# Side-chain replacements in an antibody Fv against a Terribacillus DUF2188 protein

The target was a DUF2188 domain-containing protein from Terribacillus.

Target sequence, possibly one domain of the protein: MTEKSDQYFEDRANSDEARYHVVPNADEGWGIKREGSEDHEYTASSKSDVVEEAKKRAQDAGTMAIIHDDNGQIEEQHNYES

Starting Fv, with heavy (HC) and light (LC) chains each numbered sequentially: VH: QVQLQESGAEVMKPGASVKISCKATGYTFTGYFMEWVKQRPGHGLEWIGEIAEFLGYIYYNEKFKGKATFTADTSSNTAYMQLSSLTSEDSAVYYCARDFLSRIYWGQGTTLTVSS VL: DIELTQSPATLSVTPGDSVSLSCRASQSVENFLHWYQQKSHESPRLLIKYASTLASGIPSRFSGSGSGTDFTLSINSVETEDFGMYFCQQANTPPVTFGGGTKLEIK

Here is the predicted structure of the unmutated complex.
């Protein structure tokens, strides 16, 4: 059921434990995706700008920012839980 | 309620290929990571790799590159792992697992036996 | 690959005893270290995440400590259902790796 699925995604995405990923974006350079959400929340051409924003969001939520390289491989993990 | 149901046990001959399925129920398949793990008796747990389709991300442990191939079918909420060129070293229990930060969900395991 | 060395390989104890299990990493994994329990013929069960956070539904007699390279899982007053295998897992650096395990068995 779409409503229950959307609620489940919303609950997960709003959780302090949903992690933020910085990933390549084919059209706009780099973007942020949160676990449980299929849409980019933020995009920019500069990786450093996207990384800074992801860290801020992860810090505010008390979770992790996970940084991927140009090939999509995980290169850095930043844990702000404690 | 999240559940992962793996395909049934397989008995295969050396040189064959097998495709193990992992069906997710109780949530939308996309937006999460699916992990694959191998366990042989007396050898502990070996991570095969992971797929996160919503990120366009697949990672294979170097030990399993060329052996394992991950795919997913979002319309059926099913992830697949294919193992090729089977040998007796591939005889093991294979788990799929899904990481929710507060909880991890494991499939029941698929026993693969490769024998001549 | 980051190697995780668990010790001891086997602990034989009587219910009611308290025990500590060690996991050492070949290089720092920060706090990206998780503990699992696996009983015979069952799937692994997450006990502790991020070195010290108790997983949902896990009894408070389990606790975890450590950071960097040295980690400990503690069980206060072992119960009969606690016997089985215990594995640590690092998720700091791909590939994800597991320790060889500690078997907790009844004396």
């Amino acid at each position: 059921m779409t409503e229950k699925s959307d609620q489940y995604f919303e609950d997960r995405a709003n959780s302090d434990e949903a992690r933020y990923h910085v990933v390549p974006n084919a059209d706009e350079g780099w973007g942020i995706k949160r676990e449980g959400s299929e849409d980019h929340e933020y995009t920019a051409s500069s990786k450093s700008d996207v990384v800074e924003e992801a860290k801020k969001r992860a810090q505010d939520a008390g979770t992790m920012a996970i940084i991927h390289d140009d090939n999509g491989q995980i290169e850095e993990q930043h844990n702000y839980e404690s | 309620q999240v559940q992962l149901q793996e395909s049934g046990a397989e008995v295969m001959k050396p040189g064959a290929s097998v495709k193990i399925s992992c069906k997710a129920t109780g949530y939308t398949f996309t937006g999460y990571f699916m992990e694959w793990v191998k366990q042989r008796p007396g050898h502990g747990l070996e991570w095969i790799g992971e797929i996160a389709e919503f990120l366009g991300y697949i990672y294979y442990n170097e030990k399993f590159k060329g052996k394992a191939t991950f795919t997913a079918d979002t319309s059926s909420n099913t992830a697949y792992m294919q193992l090729s060129s089977l040998t007796s070293e591939d005889s093991a229990v294979y788990y799929c697992a899904r990481d929710f930060l507060s909880r991890i969900y494991w499939g029941q395991g698929t026993t693969l036996t490769v024998s001549s | 690959d980051i190697e995780l060395t668990q010790s001891p390989a086997t602990l034989s104890v009587t219910p009611g005893d308290s025990v500590s299990l060690s996991c050492r990493a070949s290089q720092s994994v920060e706090n990206f270290l998780h503990w699992y329990q696996q009983k015979s013929h069952e799937s692994p069960r997450l006990l502790i995440k991020y070195a010290s956070t108790l997983a949902s539904g896990i009894p408070s007699r389990f606790s975890g400590s450590g950071s960097g390279t040295d980690f400990t899982l503690s069980i206060n007053s072992v119960e009969t259902e606690d016997f089985g295998m215990y594995f640590c897992q690092q998720a700091n650096t791909p590939p994800v790796t597991f320790g060889g395990g500690t078997k907790l068995e009844i004396k």

All structures were computer models, and all effects on binding were predicted from them rather than measured.

## HC L101R

HC Leu101, in CDR-H3, rested against target Glu17 and Ala18. L101R made for a better predicted binder and became the parent. In a shifted pose, the arginine brushed target Asp16, Glu17, Ala18 and Glu35, while HC Tyr57 lost contact with target Gly72. A polar side chain probably suited this largely acidic patch better than leucine, although no salt bridge appeared.

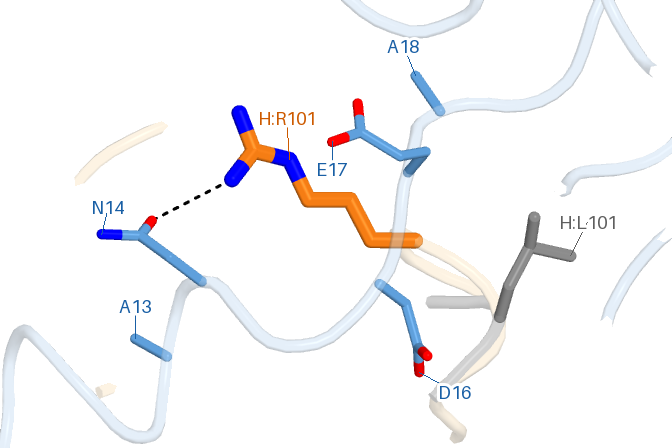
HC L101R near target Asp16, Glu17 and Ala18, with the old binder laid onto the new pose (old side chain gray, new orange, target blue). Dashes in these pictures mark polar contacts in a single prediction; only those that persist from model to model count as bonds in the text.

## HC F54H/I58V

In CDR-H2, HC Phe54 made a backbone hydrogen bond to target Lys33 and lay against Glu35; HC Ile58 grazed target Gln73. In this variant, modelled binding was weaker than in the parent. No reliable pose emerged. Losing the nonpolar phenyl ring was a plausible cause, but the two effects could not be separated.

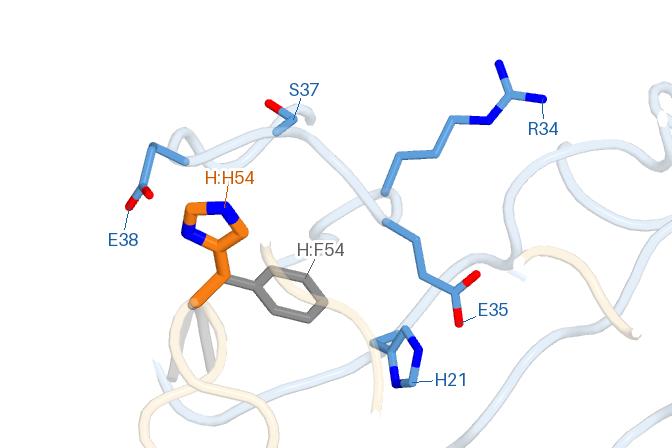
HC F54H beside target His21, Arg34 and Glu35.

## HC L55F/LC N92S

HC Leu55, in CDR-H2, packed against target His21 and Lys33, while LC Asn92, in CDR-L3, just reached target Gln77. The variant's predicted affinity came out far behind the parent's. Its placement was uncertain; phenylalanine may have been too bulky for the space leucine filled.

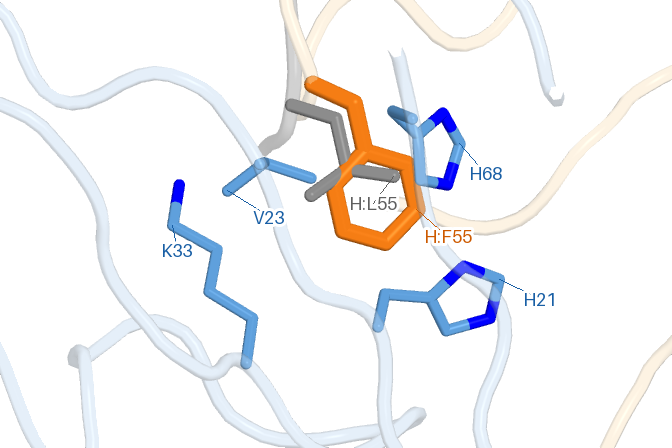
HC L55F among target His21, Val23, Lys33 and His68.

## HC Y27S/LC N92Y

HC Tyr27, in CDR-H1, had no stable target contact in the parent, and LC Asn92 only skimmed target Gln77. The computed effect on affinity was detrimental. The model settled on no clear pose, and such sparse original contacts did not explain the loss.

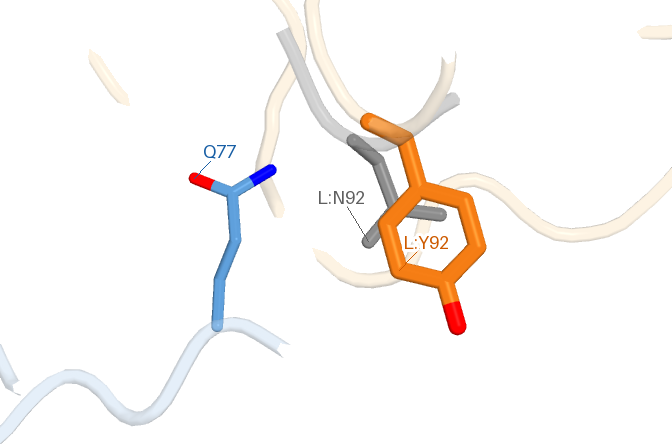
LC N92Y next to target Gln77.

## HC G31L/F54H

HC Gly31, in CDR-H1, shared a main-chain hydrogen bond with target Gly36, and HC Phe54 engaged target Lys33 and Glu35. G31L/F54H made for a much worse predicted binder, with no dependable pose. F54H had now appeared in two losses, which cast suspicion on it without revealing what G31L did.

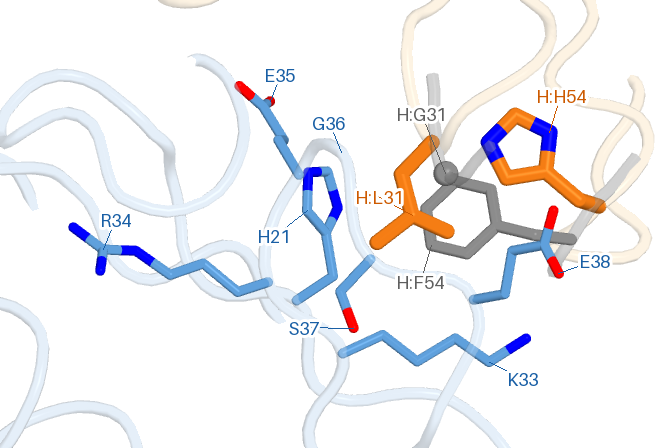
HC G31L/F54H with target His21 and the stretch from Lys33 to Glu38.

## HC D99Y/LC Y50E

HC Asp99, in CDR-H3, formed a salt bridge with target Arg19; LC Tyr50, in CDR-L2, lay against target Met64 and Asn79. Predicted binding was about as strong as in the parent, which was retained. The pose moved, leaving HC Tyr99 without a steady partner and LC Glu50 near the like charge of target Glu81. These seemingly unfavorable changes did not account for the even result.

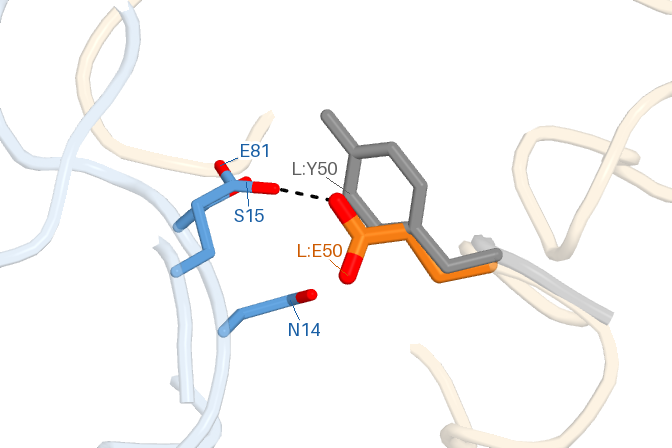
LC Y50E near target Asn14, Ser15 and Glu81, with the old binder laid onto the new pose.

## HC Y27I/Y57E

HC Tyr27 lacked a lasting contact, whereas HC Tyr57, in CDR-H2, leaned on target Gln73 and Ile74. The variant's computed affinity fell behind the parent's. No trustworthy pose was found, but a charged glutamate was probably a poor substitute for an aromatic ring against isoleucine.

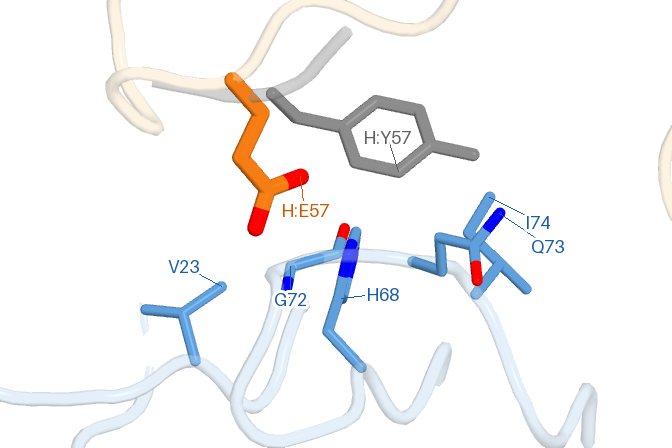
HC Y57E facing target His68, Gln73 and Ile74.

## HC F54R/Y57G

These two CDR-H2 residues met the target at separate points, HC Phe54 at Lys33 and Glu35, and HC Tyr57 at Gln73 and Ile74. The expected effect on affinity was severely detrimental. The new contacts could not be assigned, though removing both rings presumably cost much of the loop's packing surface.

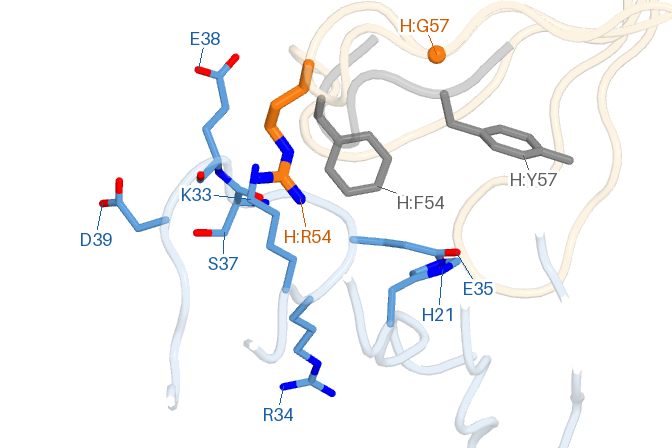
HC F54R/Y57G laid onto the parent's pose, near target His21, Lys33 and Glu35.

## HC Y59F

HC Tyr59, in CDR-H2, packed against target Gln73. Y59F left predicted binding essentially unchanged and was not carried forward. In a shifted pose, the phenylalanine only grazed that glutamine, while HC Arg101 settled against target Glu17. The tyrosine hydroxyl therefore seemed dispensable.

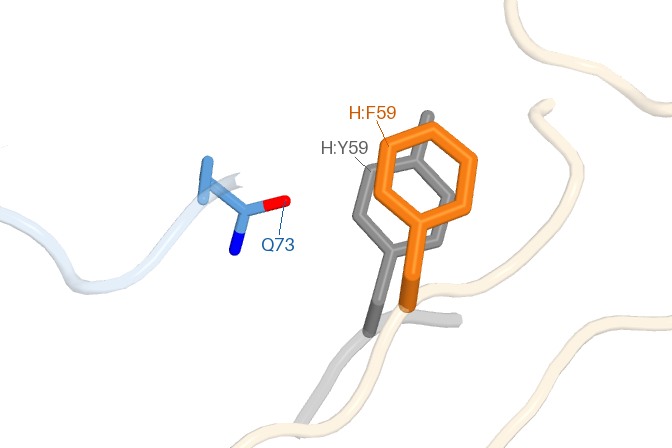
HC Y59F beside target Gln73.

## HC F54L

HC Phe54, the partner of target Lys33 and Glu35, was here replaced alone. In the F54L variant, modelled binding was weaker than in the parent, and the pose was unresolved. Since leucine kept both the backbone groups and the nonpolar character, the size or flat face of the phenyl ring probably mattered.

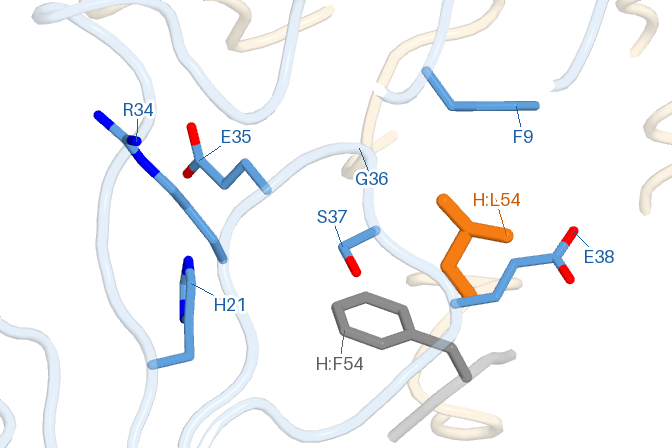
HC F54L near target His21, Arg34 and Glu35.

## HC L55R/LC Y50Q

HC Leu55 touched target His21 and Lys33, and LC Tyr50 touched target Met64 and Asn79. Predicted affinity came out far behind the parent's, without a credible pose. An earlier variant had tolerated losing LC Tyr50, so the likelier cause was a long, positive arginine placed beside target Lys33.

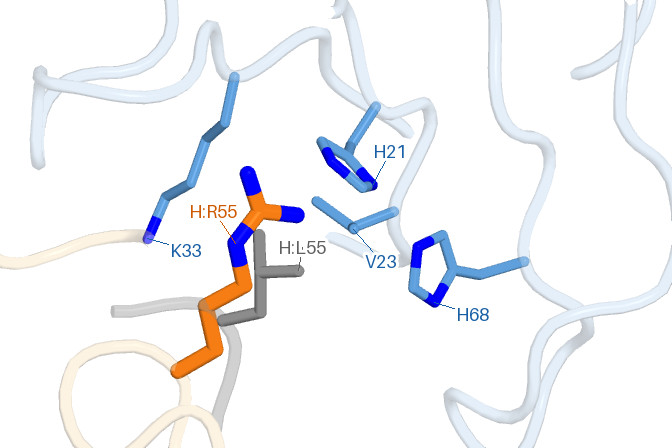
HC L55R laid onto the parent's pose, among target His21, Val23 and Lys33.

## HC Y59P

The ring of HC Tyr59 lay against target Gln73. The computed effect of proline on affinity was detrimental, and the binding geometry was uncertain. Unlike the tolerated phenylalanine, proline removed the aromatic ring and constrained the backbone; either change could have unsettled CDR-H2.

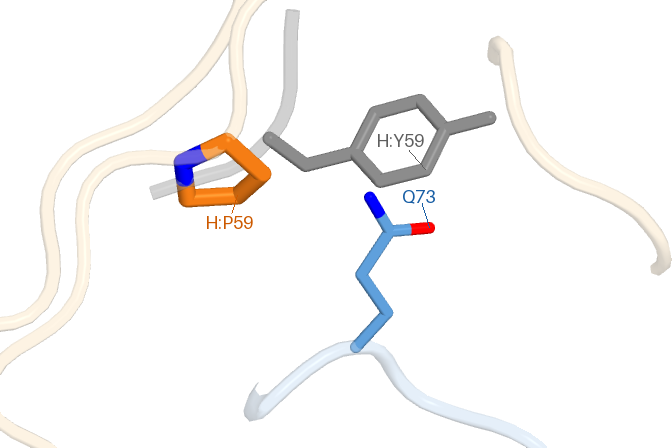
HC Y59P beside target Gln73.

## HC G31N/Y57L

HC Gly31 bonded to the backbone of target Gly36, and HC Tyr57 covered target Gln73 and Ile74. G31N/Y57L made for a worse predicted binder that could not be placed reliably. The result fitted a preference for tyrosine at HC position 57, although that residue was never replaced alone.

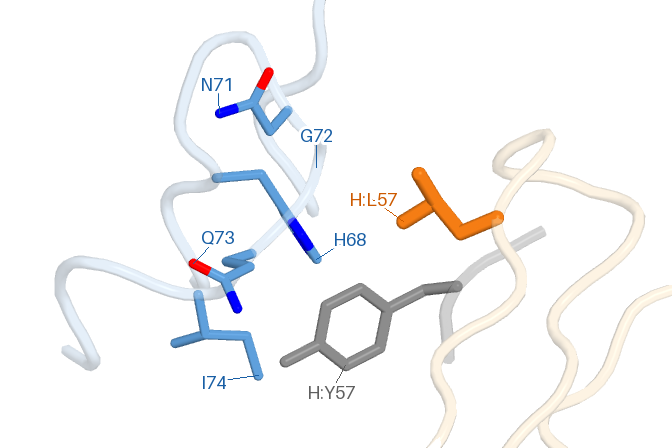
HC Y57L facing target His68, Gln73 and Ile74.

## HC L55Q/LC Y50T

HC Leu55 sat against target His21 and Lys33, and LC Tyr50 against target Met64 and Asn79. Modelled binding was much weaker than in the parent, with no well-defined pose. Aromatic, charged and neutral polar replacements of HC Leu55 had all accompanied large losses, suggesting a need for a compact aliphatic side chain, though each came with a second change.

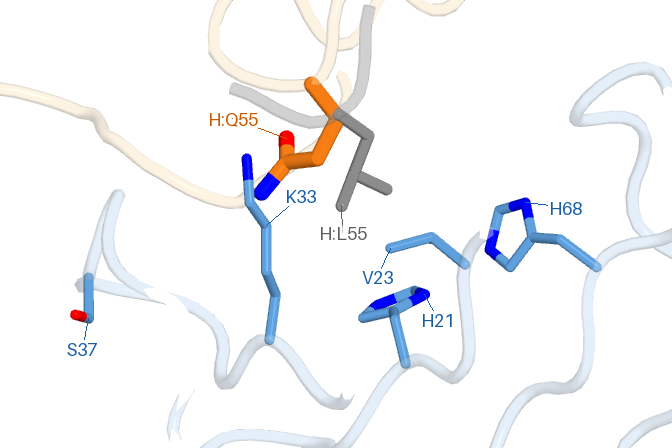
HC L55Q laid onto the parent's pose, among target His21, Val23 and Lys33.

## HC F33Y/R103Q

HC Phe33, in CDR-H1, packed against target His21, while HC Arg103, in CDR-H3, lightly touched target Asp16. The variant's predicted affinity trailed the parent's by a wide margin. With the pose in doubt, the cause remained open: the added hydroxyl may have crowded the histidine, or the acidic surface may have favored the lost positive charge.

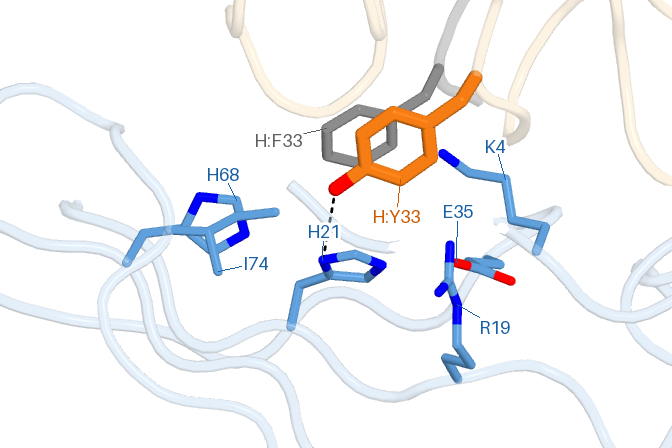
HC F33Y near target Arg19, His21 and Glu35.

## HC G31L/LC T53K

HC Gly31 offered its main-chain hydrogen bond to target Gly36, and LC Thr53, in CDR-L2, had no consistent contact. The predicted effect on affinity was strongly beneficial, and the variant became the parent.

HC Leu31 kept the hydrogen bond and added packing against target Gly36, Ser37 and Glu38, while LC Lys53 found no steady partner. As the pose shifted, HC Phe54 gained packing against target Lys33, but like charges also drew close: HC Asp99 to target Glu35, and HC Arg101 to target Arg19. The leucine's new surface probably helped, as might the lysine's attraction to an acidic target. Neither was isolated, and G31L had fared badly alongside F54H.

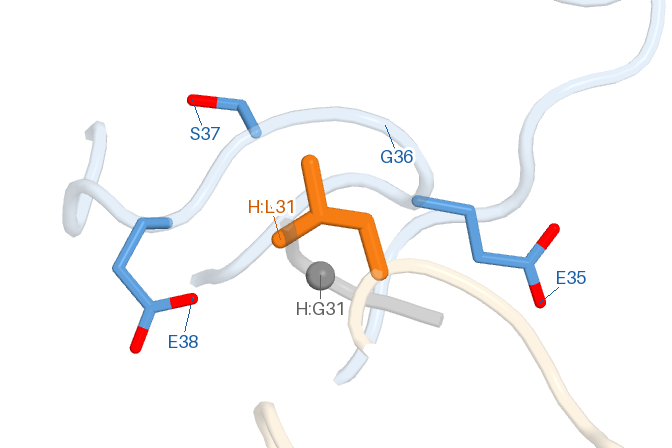
HC G31L along target Glu35, Gly36, Ser37 and Glu38.

## HC F100L/R101N

In the new parent's CDR-H3, HC Phe100 had no stable contact, and HC Arg101 pressed against the similarly charged target Arg19. F100L/R101N made for a better predicted binder and was carried forward.

HC Leu100 met target Asn14, and HC Asn101 kept the packing against target Arg19. The LC gained contacts too: Phe32 packed against target Gln77, Tyr50 against target Met64, and Ala91 made a backbone hydrogen bond to target Gln77. Removing a repulsion while staying polar was a likely benefit of asparagine, although the leucine may have shared the credit.

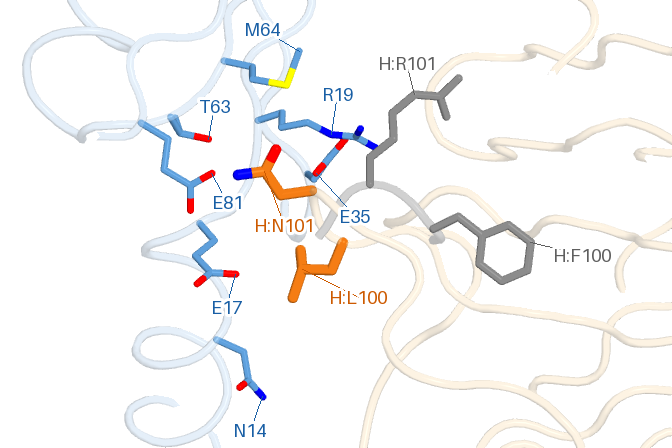
HC F100L/R101N near target Asn14, Glu17 and Arg19.

## HC Y105R/LC F32L

HC Tyr105, in CDR-H3, had no persistent partner; LC Phe32, in CDR-L1, rested on target Met64 and Gln77. In this variant, modelled binding was stronger than in the parent, and both replacements were kept.

HC Arg105 formed a salt bridge with target Glu10, and LC Leu32 packed against target Met64 and Asn79. HC Val2 and Phe33 gained packing against target Asp11 and Glu35, respectively, and HC Ile58 gained a backbone hydrogen bond to target Gln73. Meanwhile, HC Tyr32 left target Glu35, and LC Ala91 lost its bond to target Gln77. The new charge pair plausibly contributed, but could not be separated from the repacking.

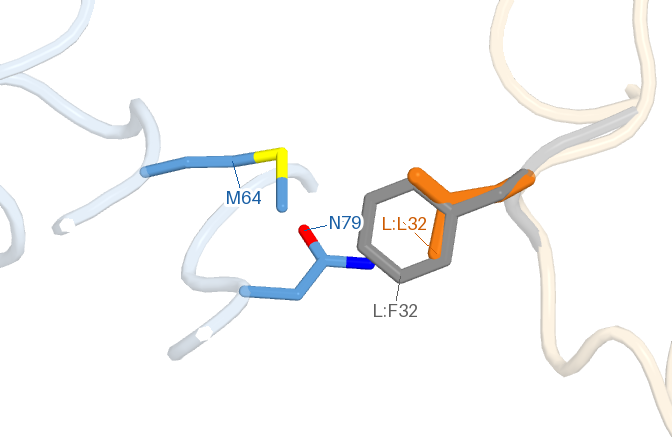
LC F32L against target Met64 and Asn79, with the old binder laid onto the new pose.

## The resulting Fv

The best design combined HC G31L/F100L/R101N/Y105R with LC F32L/T53K. It was predicted to bind far better than the starting Fv, and its interface was modelled with confidence.

Final sequence: VH: QVQLQESGAEVMKPGASVKISCKATGYTFTLYFMEWVKQRPGHGLEWIGEIAEFLGYIYYNEKFKGKATFTADTSSNTAYMQLSSLTSEDSAVYYCARDLNSRIRWGQGTTLTVSS VL: DIELTQSPATLSVTPGDSVSLSCRASQSVENLLHWYQQKSHESPRLLIKYASKLASGIPSRFSGSGSGTDFTLSINSVETEDFGMYFCQQANTPPVTFGGGTKLEIK

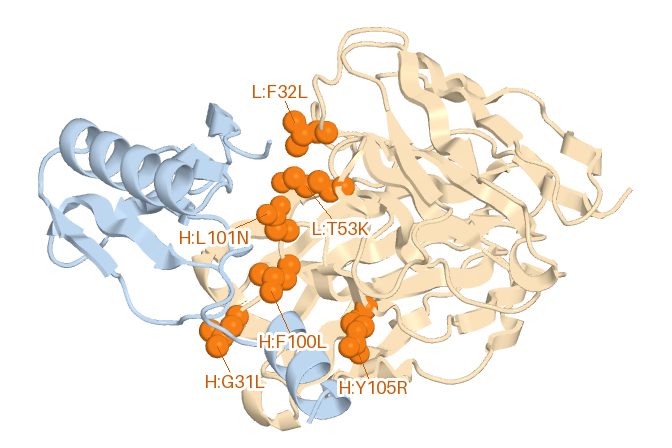
The whole final complex, with the target pale blue, the binder pale orange and side chains that differ from the start as orange spheres.

## What the predictions favored

The predictions favored a nonpolar and aromatic HC core: Phe33 against target His21 and Glu35, Phe54 against target Lys33 and Glu35, Leu55 against target His21 and Lys33, and Tyr57 against target His68, Gln73 and Ile74. Leucine at HC position 31 extended this surface while preserving the main-chain bond to target Gly36. LC Leu32 and Tyr50 covered target Met64.

Around that core, they favored positive side chains facing acidic ones. In the final model, HC Arg98, Arg103 and Arg105 formed salt bridges with target Asp11, Glu17 and Glu10, respectively, as did LC Lys49 and Lys53 with target Glu17 and Glu81. Beside target Arg19, however, a neutral polar residue seemed preferable, and HC Asn101 hydrogen-bonded to target Thr63, Glu81 and the backbone of Glu17.

The changes to avoid, on these predictions, were replacing HC Phe54 or putting proline at HC position 59 and, on the less direct evidence of paired replacements, disturbing HC Leu55 or Tyr57 or combining HC F33Y with R103Q.